The binder covers a patch of strands, helices and loops on its target, a putative lumazine-binding protein from Bacteroidota. This surface combines a row of arginines with acidic, aromatic and aliphatic side chains. The binder is a nanobody, whose variable loops are called CDR1, CDR2 and CDR3.

Target sequence: MKKLVLILALTLCFDCFSQEVENMEVEAVETVVNQFFEALEKQDTVLLKQVAFMEGQIWTVNNTVSPPRHRMRFFTDDLKSLISKNSYLETAKSMDVKIHVGMAMAWVPYEFRLNGEFSHCGVDVFTLVKKEDAWKIVNLSYTIDKEGCDHGV

Starting nanobody: QVQLVESGGGVVQAGGSLRLSCAASGSISKTDDMAWYRQAPGNVRRLVAAISYSGRFTNYEDSVRGRFTISRDNAENTVSLQMNSLKPEDTAIYYCNVESAPVGSGPGEDSWGQGTQVTVSS

In silico complex, binder last:
Amino acid sequence: MKKLVLILALTLCFDCFSQEVENMEVEAVETVVNQFFEALEKQDTVLLKQVAFMEGQIWTVNNTVSPPRHRMRFFTDDLKSLISKNSYLETAKSMDVKIHVGMAMAWVPYEFRLNGEFSHCGVDVFTLVKKEDAWKIVNLSYTIDKEGCDHGV
Amino acid sequence: QVQLVESGGGVVQAGGSLRLSCAASGSISKTDDMAWYRQAPGNVRRLVAAISYSGRFTNYEDSVRGRFTISRDNAENTVSLQMNSLKPEDTAIYYCNVESAPVGSGPGEDSWGQGTQVTVSS
């Protein structure tokens, strides 16, 4: 009776601890993605360098032209262009994070405003790796869409 | 800020070849894509071909694949479109395009040339 209760309590503690650790890692990844959006809004080059690998890639799928147009750049290219007369605001509609050991992916439906005006919506797909106890973005792939956006107000 | 000047348009017989050229004045970034679009009368402007700064990524409309070749010269800030095996349906105004680099999940900003007429006679 006591040994079975102790074994059951240990397994329940193990599950609670494992779920708490995963929740903390999900929150850490979400923080890094939100800091990427903050770096864009505040045009903060130091923050951009902290949250992304500069040799990481950014892939764009532009669905607003026919046929769709693809392009690639590096985060170092964003670093060079970040400080601008433009005002950028990228807002996540939701964030779905998947983690496997030292790798994470975030699926982020988003809306983008340029100079206070609606520009487009789409989905960001972030790939992150954990390096020296910090999550960093190694890839961003995103769509540019003008249909299916909920921005009527 | 970026000005684009197309050249090389004209009248050619079906099966012939033309080479379009576009010179960009002003600053072209290493992240700026260059492209050719075309517009036939009564139609929307459609992508013909696009090329990245490195030349590593190209995209072609299906109807021109294998016949047209896009290239760029970054030292001269030019993009060219070699058009071989021309058909009457290739008749259009051809526009040079530069899309400035986005930031974050932002859009590019397009610059357009004035256009050059290509007419393919049967």
């Amino acid at each position: 009776m006591k040994k079975l209760v102790l074994i059951l309590a240990l397994t329940l503690c193990f599950d609670c601890f494992s779920q708490e650790v995963e929740n903390m890692e999900v929150e850490a990844v979400e923080t890094v993605v939100n800091q990427f959006f903050e770096a864009l809004e505040k045009q903060d080059t130091v923050l951009l360098k902290q949250v992304a690998f500069m040799e990481g890639q950014i892939w764009t799928v532009n669905n607003t032209v026919s046929p769709p147009r693809h392009r690639m750049r590096f985060f170092t290219d964003d670093l060079k262009s970040l400080i601008s007369k433009n005002s950028y605001l990228e807002t996540a509609k939701s964030m779905d994070v998947k983690i496997h050991v030292g790798m994470a992916m975030a699926w982020v439906p988003y809306e983008f405003r340029l100079n206070g005006e609606f520009s487009h919506c789409g989905v960001d797909v972030f790939t992150l790796v954990k390096k020296e106890d910090a999550w960093k973005i190694v890839n961003l792939s995103y769509t540019i869409d003008k249909e299916g956006c909920d921005h009527g107000v | 800020q970026v000005q684009l000047v197309e050249s090389g348009g004209g009248v050619v017989q079906a099966g012939g070849s033309l080479r379009l050229s576009c010179a960009a004045s002003g600053s072209i970034s290493k992240t700026d894509d260059m492209a050719w679009y075309r517009q036939a009368p009564g139609n929307v402007r459609r992508l013909v071909a696009a090329i990245s700064y490195s030349g590593r990524f190209t995209n072609y409309e299906d109807s021109v694949r294998g016949r047209f070749t896009i290239s760029r010269d970054n030292a001269e800030n030019t993009v060219s479109l070699q058009m071989n095996s021309l058909k009457p349906e290739d008749t259009a105004i051809y526009y040079c395009n530069v899309e400035s680099a986005p930031v974050g999940s932002g859009p590019g900003e397009d610059s357009w040339g004035q256009g050059t007429q290509v007419t393919v006679s049967s």

Residues are numbered sequentially along each chain, not by an antibody scheme. All structures and outcomes here are computed predictions, plausible but untested by experiment. Each variant is made from, and compared with, the best design so far, called the reference.

## Variant 1: Ser105Lys

Ser105, in the binder's CDR3, hydrogen-bonds to target Glu90 and Asp124 and rests against Tyr110 and Tyr142. What does Ser105Lys do beside these acids?

Prediction: Binding is expected to weaken. The variant has no reliable placement on the target. Lysine offers a complementary charge, but probably cannot reproduce the fit of serine's small hydroxyl.

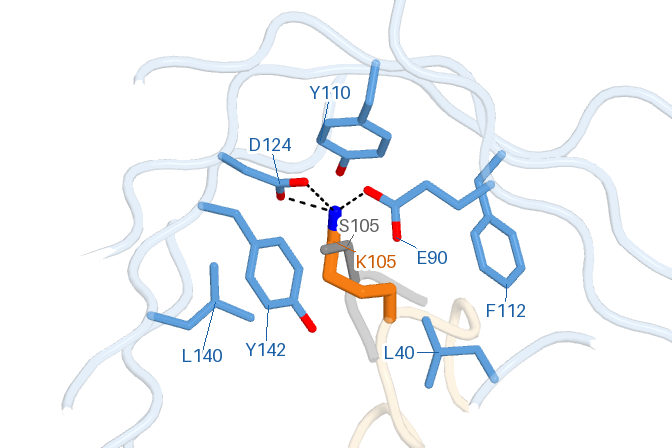
Ser105Lys near target Glu90, Asp124 and Tyr142, with the old side chain gray, the new one orange and target residues blue. Throughout, dashed lines are the polar contacts of just the one model drawn; the description keeps to bonds found in a majority of the models.

## Variant 2: Gly104Val

The backbone of Gly104, next door in CDR3, hydrogen-bonds to target Arg73 and Asp78. How does the complex respond to Gly104Val?

Prediction: The replacement is predicted to destabilize it greatly. No dependable bound structure emerges, perhaps because the loop needs glycine's small size or unusual backbone angles here.

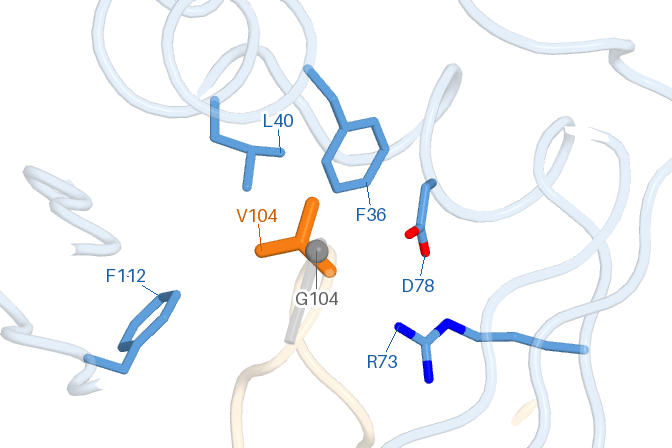
Gly104Val with target Phe36, Leu40, Arg73 and Asp78.

## Variant 3: Val103Leu

CDR3's Val103 nestles against target Leu40, Ser81, Leu82 and Tyr88. What happens when Val103Leu adds a carbon in this largely hydrophobic patch?

Prediction: The variant is expected to be a weaker binder. Leucine reaches target Asp78 but loses Leu40, suggesting that valine's compact shape fits the patch better.

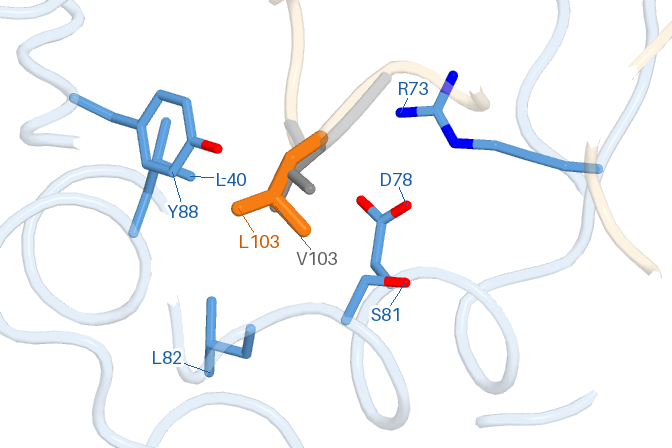
Val103Leu among target Leu40, Asp78, Leu82 and Tyr88.

## Variant 4: Pro102Gly and Pro107Arg

In CDR3, Pro102 lies against target Arg71 and Arg73, and Pro107 against target Phe112 and His120. What follows from combining Pro102Gly with Pro107Arg?

Prediction: Computed binding improves, and this becomes the reference. The Gly102 backbone hydrogen-bonds to target Arg73, and binder Val103 gains contact with target Asp78. Arg107 leans on target Ile144, despite the like charge of Lys146 nearby. Removing the prolines may let the loop settle better, though neither replacement can be credited alone.

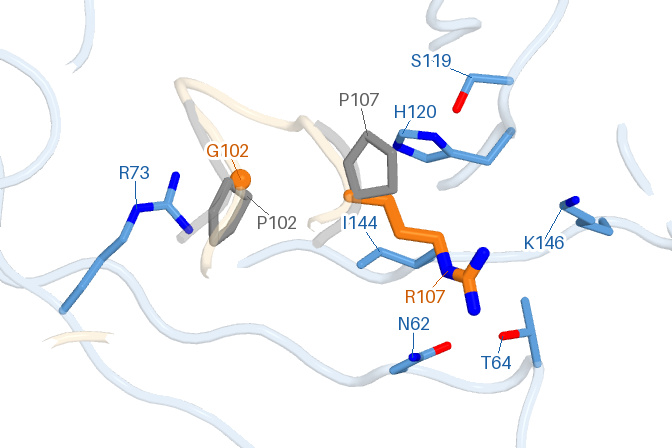
Pro102Gly and Pro107Arg with target Arg73, His120, Ile144 and Lys146.

## Variant 5: Ser105Thr

Binder Ser105 still hydrogen-bonds to target Glu90 and Asp124. Ser105Thr keeps the hydroxyl and adds a methyl group. Does the difference matter?

Prediction: Modelled binding is reduced. Threonine keeps the bond to target Glu90 and touches Leu140, but loses the hydrogen bond to Asp124 and the backbone bond to Tyr110. The methyl probably displaces the polar groups, at a cost that extra packing does not repay.

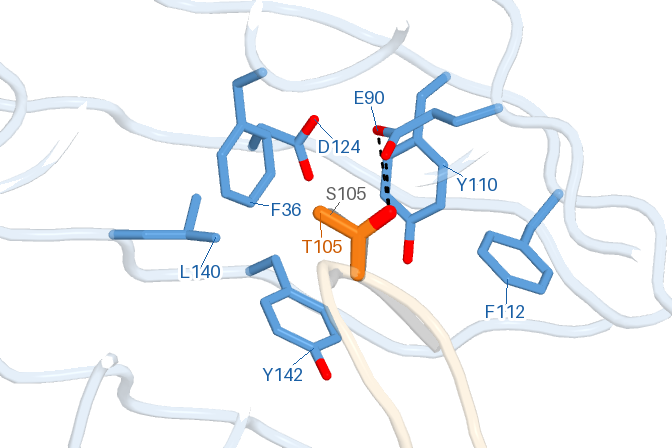
Ser105Thr with target Glu90, Tyr110, Asp124 and Leu140.

## Variant 6: Gly104Asn

In the reference, the backbone of binder Gly104 bonds to target Arg73, Asp78 and Tyr142. How does a polar replacement, Gly104Asn, fare?

Prediction: A much weaker binder is expected, and its position on the target is uncertain. Since valine behaves similarly, the likely difficulty is having a side chain here at all.

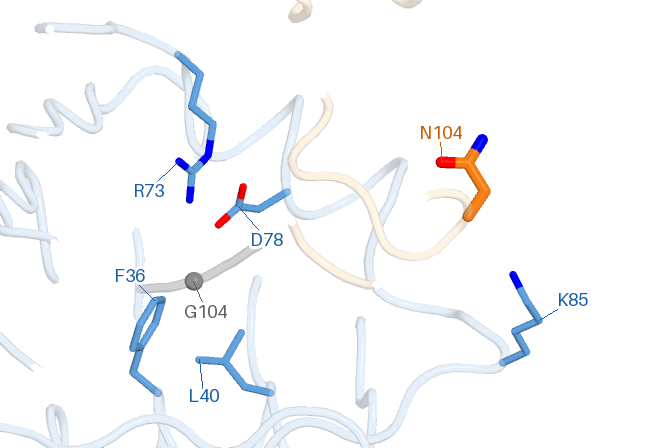
Gly104Asn overlaid on the reference pose, near target Leu40, Arg73 and Asp78.

## Variant 7: Asp33Glu and Ala101Gly

Asp33 in CDR1 forms salt bridges with target Arg69 and Arg71, while Ala101 in CDR3 only grazes target Arg71 and Arg73. What comes of Asp33Glu with Ala101Gly?

Prediction: The pair is predicted to destabilize the complex. Glu33 keeps the salt bridges, Gly101 remains marginal, and binder Glu99 gains contact with target Arg71, so the contacts do not explain the loss.

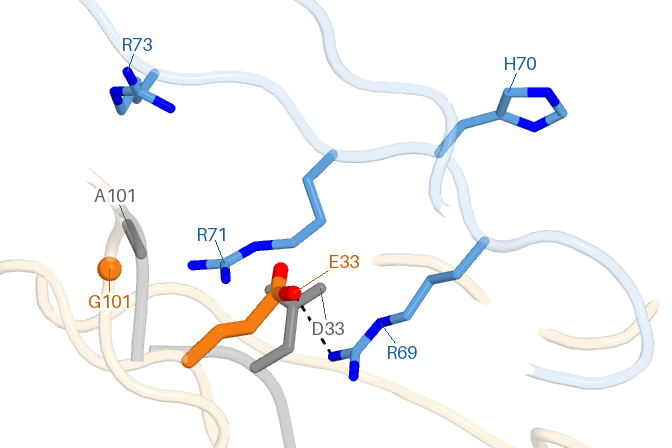
Asp33Glu and Ala101Gly beside target Arg69, Arg71 and Arg73.

## Variant 8: Ser105Arg and Arg107Glu

Binder Ser105 bonds to target Glu90 and Asp124, and binder Arg107 touches target Ile144 near Lys146. What if Ser105Arg and Arg107Glu offer each site an opposite charge?

Prediction: Computed binding is reduced. Arg105 does form salt bridges with the acids, while Glu107 merely brushes target His120. The nanobody shifts, gaining a bridge from its Glu109 to target Lys146 but losing packing through its Leu47 and Phe57. Accommodating arginine may cost more than the bridges return, though the replacements cannot be separated.

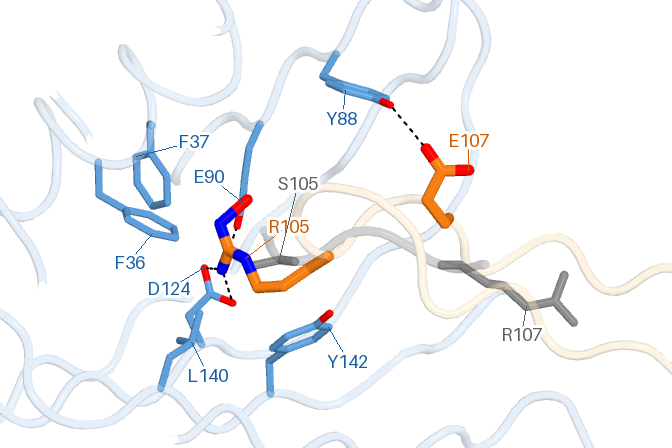
Ser105Arg and Arg107Glu with target Tyr88, Glu90, Asp124 and Tyr142.

## Variant 9: Asp32Glu

Asp32 in CDR1 makes only glancing contact with target Arg71. What does Asp32Glu, the same charge on a longer side chain, change?

Prediction: The variant is expected to be a stronger binder and becomes the reference. Glu32 still hardly reaches Arg71, and binder Tyr37, Leu47 and Phe57 lose contacts, so the interface offers no clear reason for the gain.

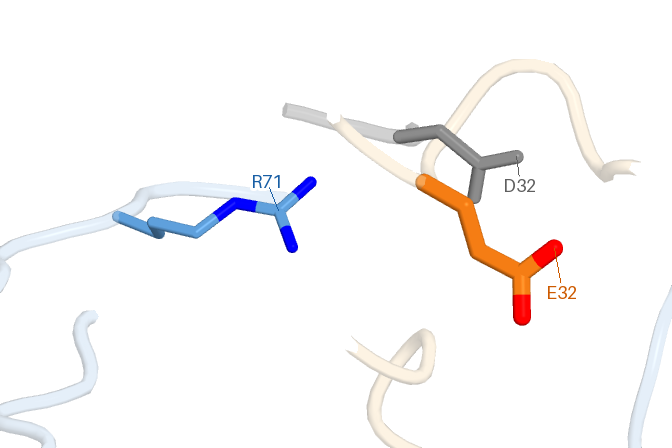
Asp32Glu beside target Arg71.

## Variant 10: Ser100Pro and Asp110Glu

In the reference's CDR3, Ser100 lightly touches target Arg71, and Asp110 skims target Asn62. How do Ser100Pro and Asp110Glu affect the complex?

Prediction: Together they are predicted to stabilize it, and both are carried forward. The Pro100 backbone hydrogen-bonds to target Arg71, Glu110 just reaches target Val65, and binder Gly106 loses its backbone bond to target Tyr142. Proline may hold the loop in a suitable shape, but its contribution is not isolated.

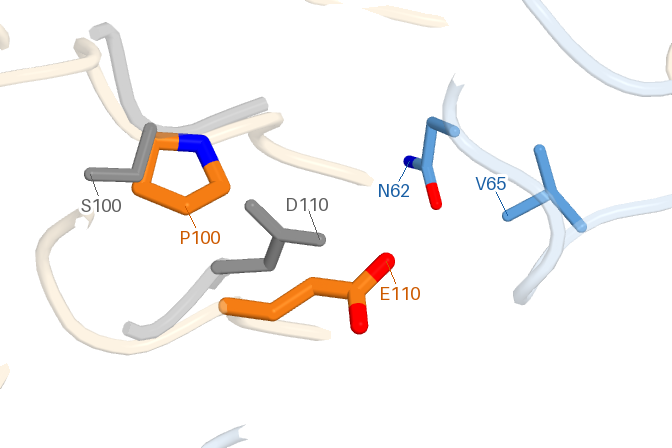
Ser100Pro and Asp110Glu with target Asn62 and Val65.

## Variant 11: Thr31Asn and Glu109Arg

Thr31 in CDR1 makes a backbone hydrogen bond to target Arg71, and Glu109 in CDR3 scarcely meets target Leu114. Where do Thr31Asn and Glu109Arg lead?

Prediction: Modelled binding falls sharply, leaving no trustworthy arrangement to inspect. A disturbed CDR1 or added positive charge near a basic surface could be responsible.

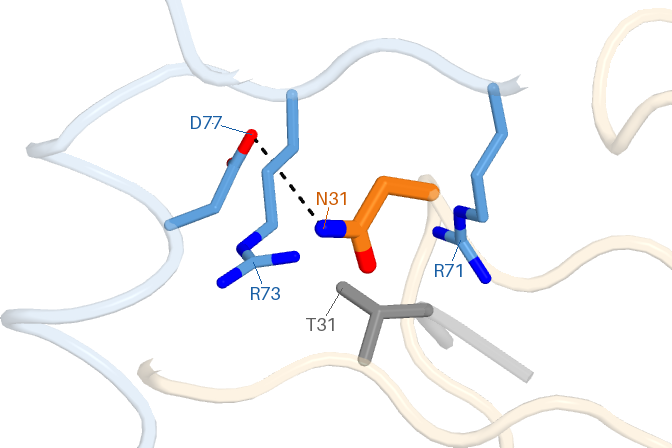
Thr31Asn near target Arg71, Arg73 and Asp77.

## Variant 12: Asp33Glu and Glu99Asp

Binder Asp33 and CDR3's Glu99 both form salt bridges with target Arg69 and Arg71, and Glu99 also hydrogen-bonds to target Asn62. What happens when Asp33Glu and Glu99Asp swap their lengths?

Prediction: The result is expected to bind far more weakly. Glu33 loses target Arg69, while Asp99 keeps its bridges but loses target Asn62. The nanobody shifts, gaining framework contacts as its Val103 leaves target Leu40 and Leu82. With charge unchanged, the reach of these acids seems to matter.

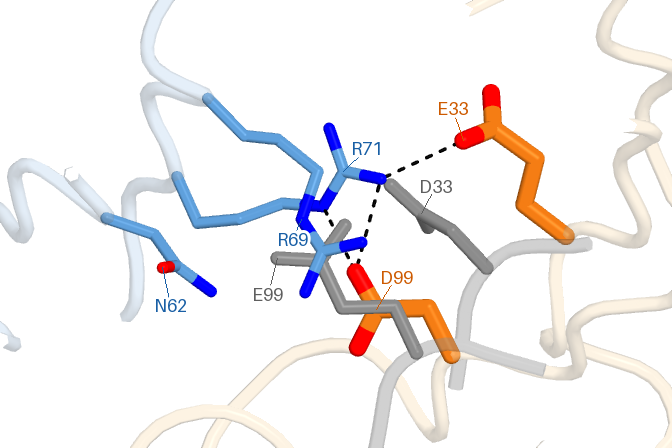
Asp33Glu and Glu99Asp with target Asn62, Arg69 and Arg71.

## Variant 13: Gly102Ser and Gly104Glu

Binder Gly102 now sits loosely by target Arg73, Asp78, Ser81 and Tyr142, and the Gly104 backbone bonds to all of these except Ser81. What is the effect of Gly102Ser with Gly104Glu?

Prediction: The complex is predicted to be strongly destabilized, with no convincing binding mode. Losing Gly104 is the likelier cause, given the valine and asparagine results, although Ser102 may contribute.

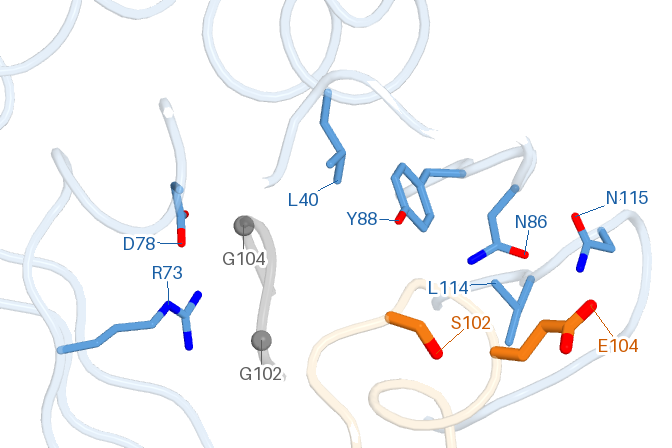
Gly102Ser and Gly104Glu overlaid on the reference pose, near target Arg73, Asp78 and Tyr88.

## Variant 14: Ser105Asn and Arg107His

Binder Ser105 bonds to target Glu90 and Asp124 beside Tyr110 and Tyr142, while binder Arg107 rests on target Ile144. How does Ser105Asn with Arg107His compare?

Prediction: Computed binding is greatly reduced. Asn105 still bonds to the acids but loses the backbone bond to target Tyr110 and the packing against Tyr142. His107 keeps target Ile144 and adds a backbone bond to Ser119, and other hydrogen bonds appear nearby. A poorer fit at position 105 is plausible, but the contacts do not account for so large a loss.

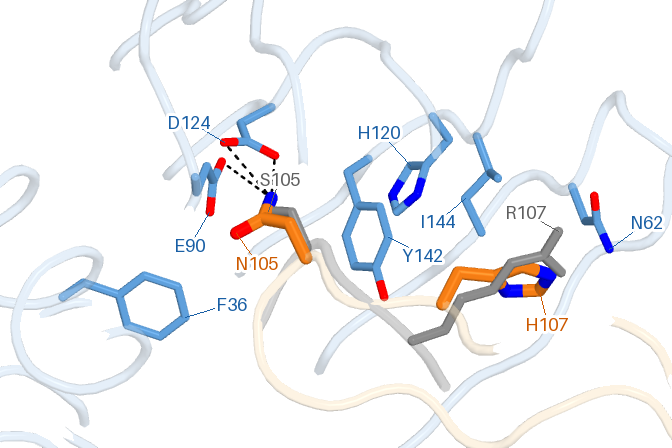
Ser105Asn and Arg107His with target Glu90, Asp124, Tyr142 and Ile144.

## Variant 15: Ser105Gly

Binder Ser105 reaches target Glu90 and Asp124 with its hydroxyl and makes backbone bonds to target Tyr110 and His120. What happens when Ser105Gly leaves only the backbone?

Prediction: A far weaker binder is expected, with no well-defined placement. Glycine cannot crowd the site, so the loss probably reflects the missing hydroxyl or a loop made too flexible.

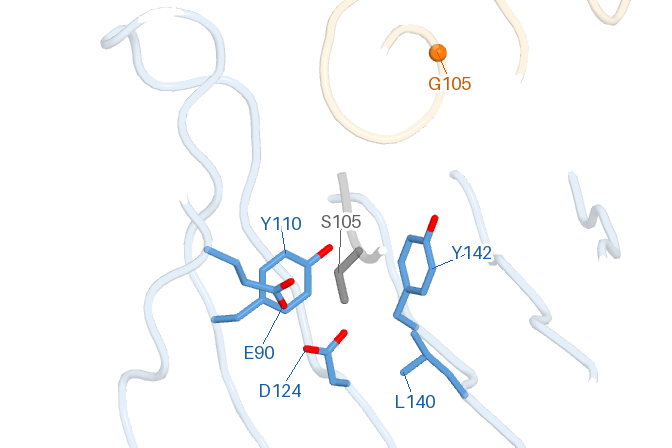
Ser105Gly overlaid on the reference pose, with target Glu90, Tyr110, Asp124 and Tyr142.

## What the target wants

The best design is variant 10, which carries Asp32Glu, Ser100Pro, Pro102Gly, Pro107Arg and Asp110Glu. Its predicted binding is much improved over the start, with moderate confidence in the modelled interface.

Final nanobody: QVQLVESGGGVVQAGGSLRLSCAASGSISKTEDMAWYRQAPGNVRRLVAAISYSGRFTNYEDSVRGRFTISRDNAENTVSLQMNSLKPEDTAIYYCNVEPAGVGSGRGEESWGQGTQVTVSS

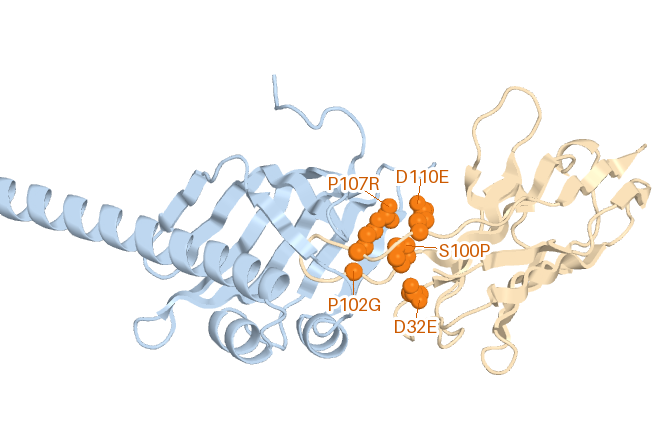
The final complex, with the target pale blue, the binder pale orange and side chains that differ from the start as orange spheres.

The predictions favor keeping the center of CDR3 intact: compact, hydrophobic Val103 against target Leu40, Leu82 and Tyr88; Gly104 for backbone bonds to target Arg73, Asp78 and Tyr142; and the small hydroxyl of Ser105 for target Glu90 and Asp124. They also favor binder Asp33 and Glu99, at their original lengths, opposite target Arg69 and Arg71. Backbone bonds from binder Thr31 and Pro100 to target Arg71, and framework contacts with target Val65 and Ser66, support this core.

The predicted gains come from around the core, through a longer acid at binder position 32 and paired replacements on the flanks of CDR3. The predictions disfavor a side chain at 104, leucine at 103 and every alternative tried at 105, even those whose charge complements the target.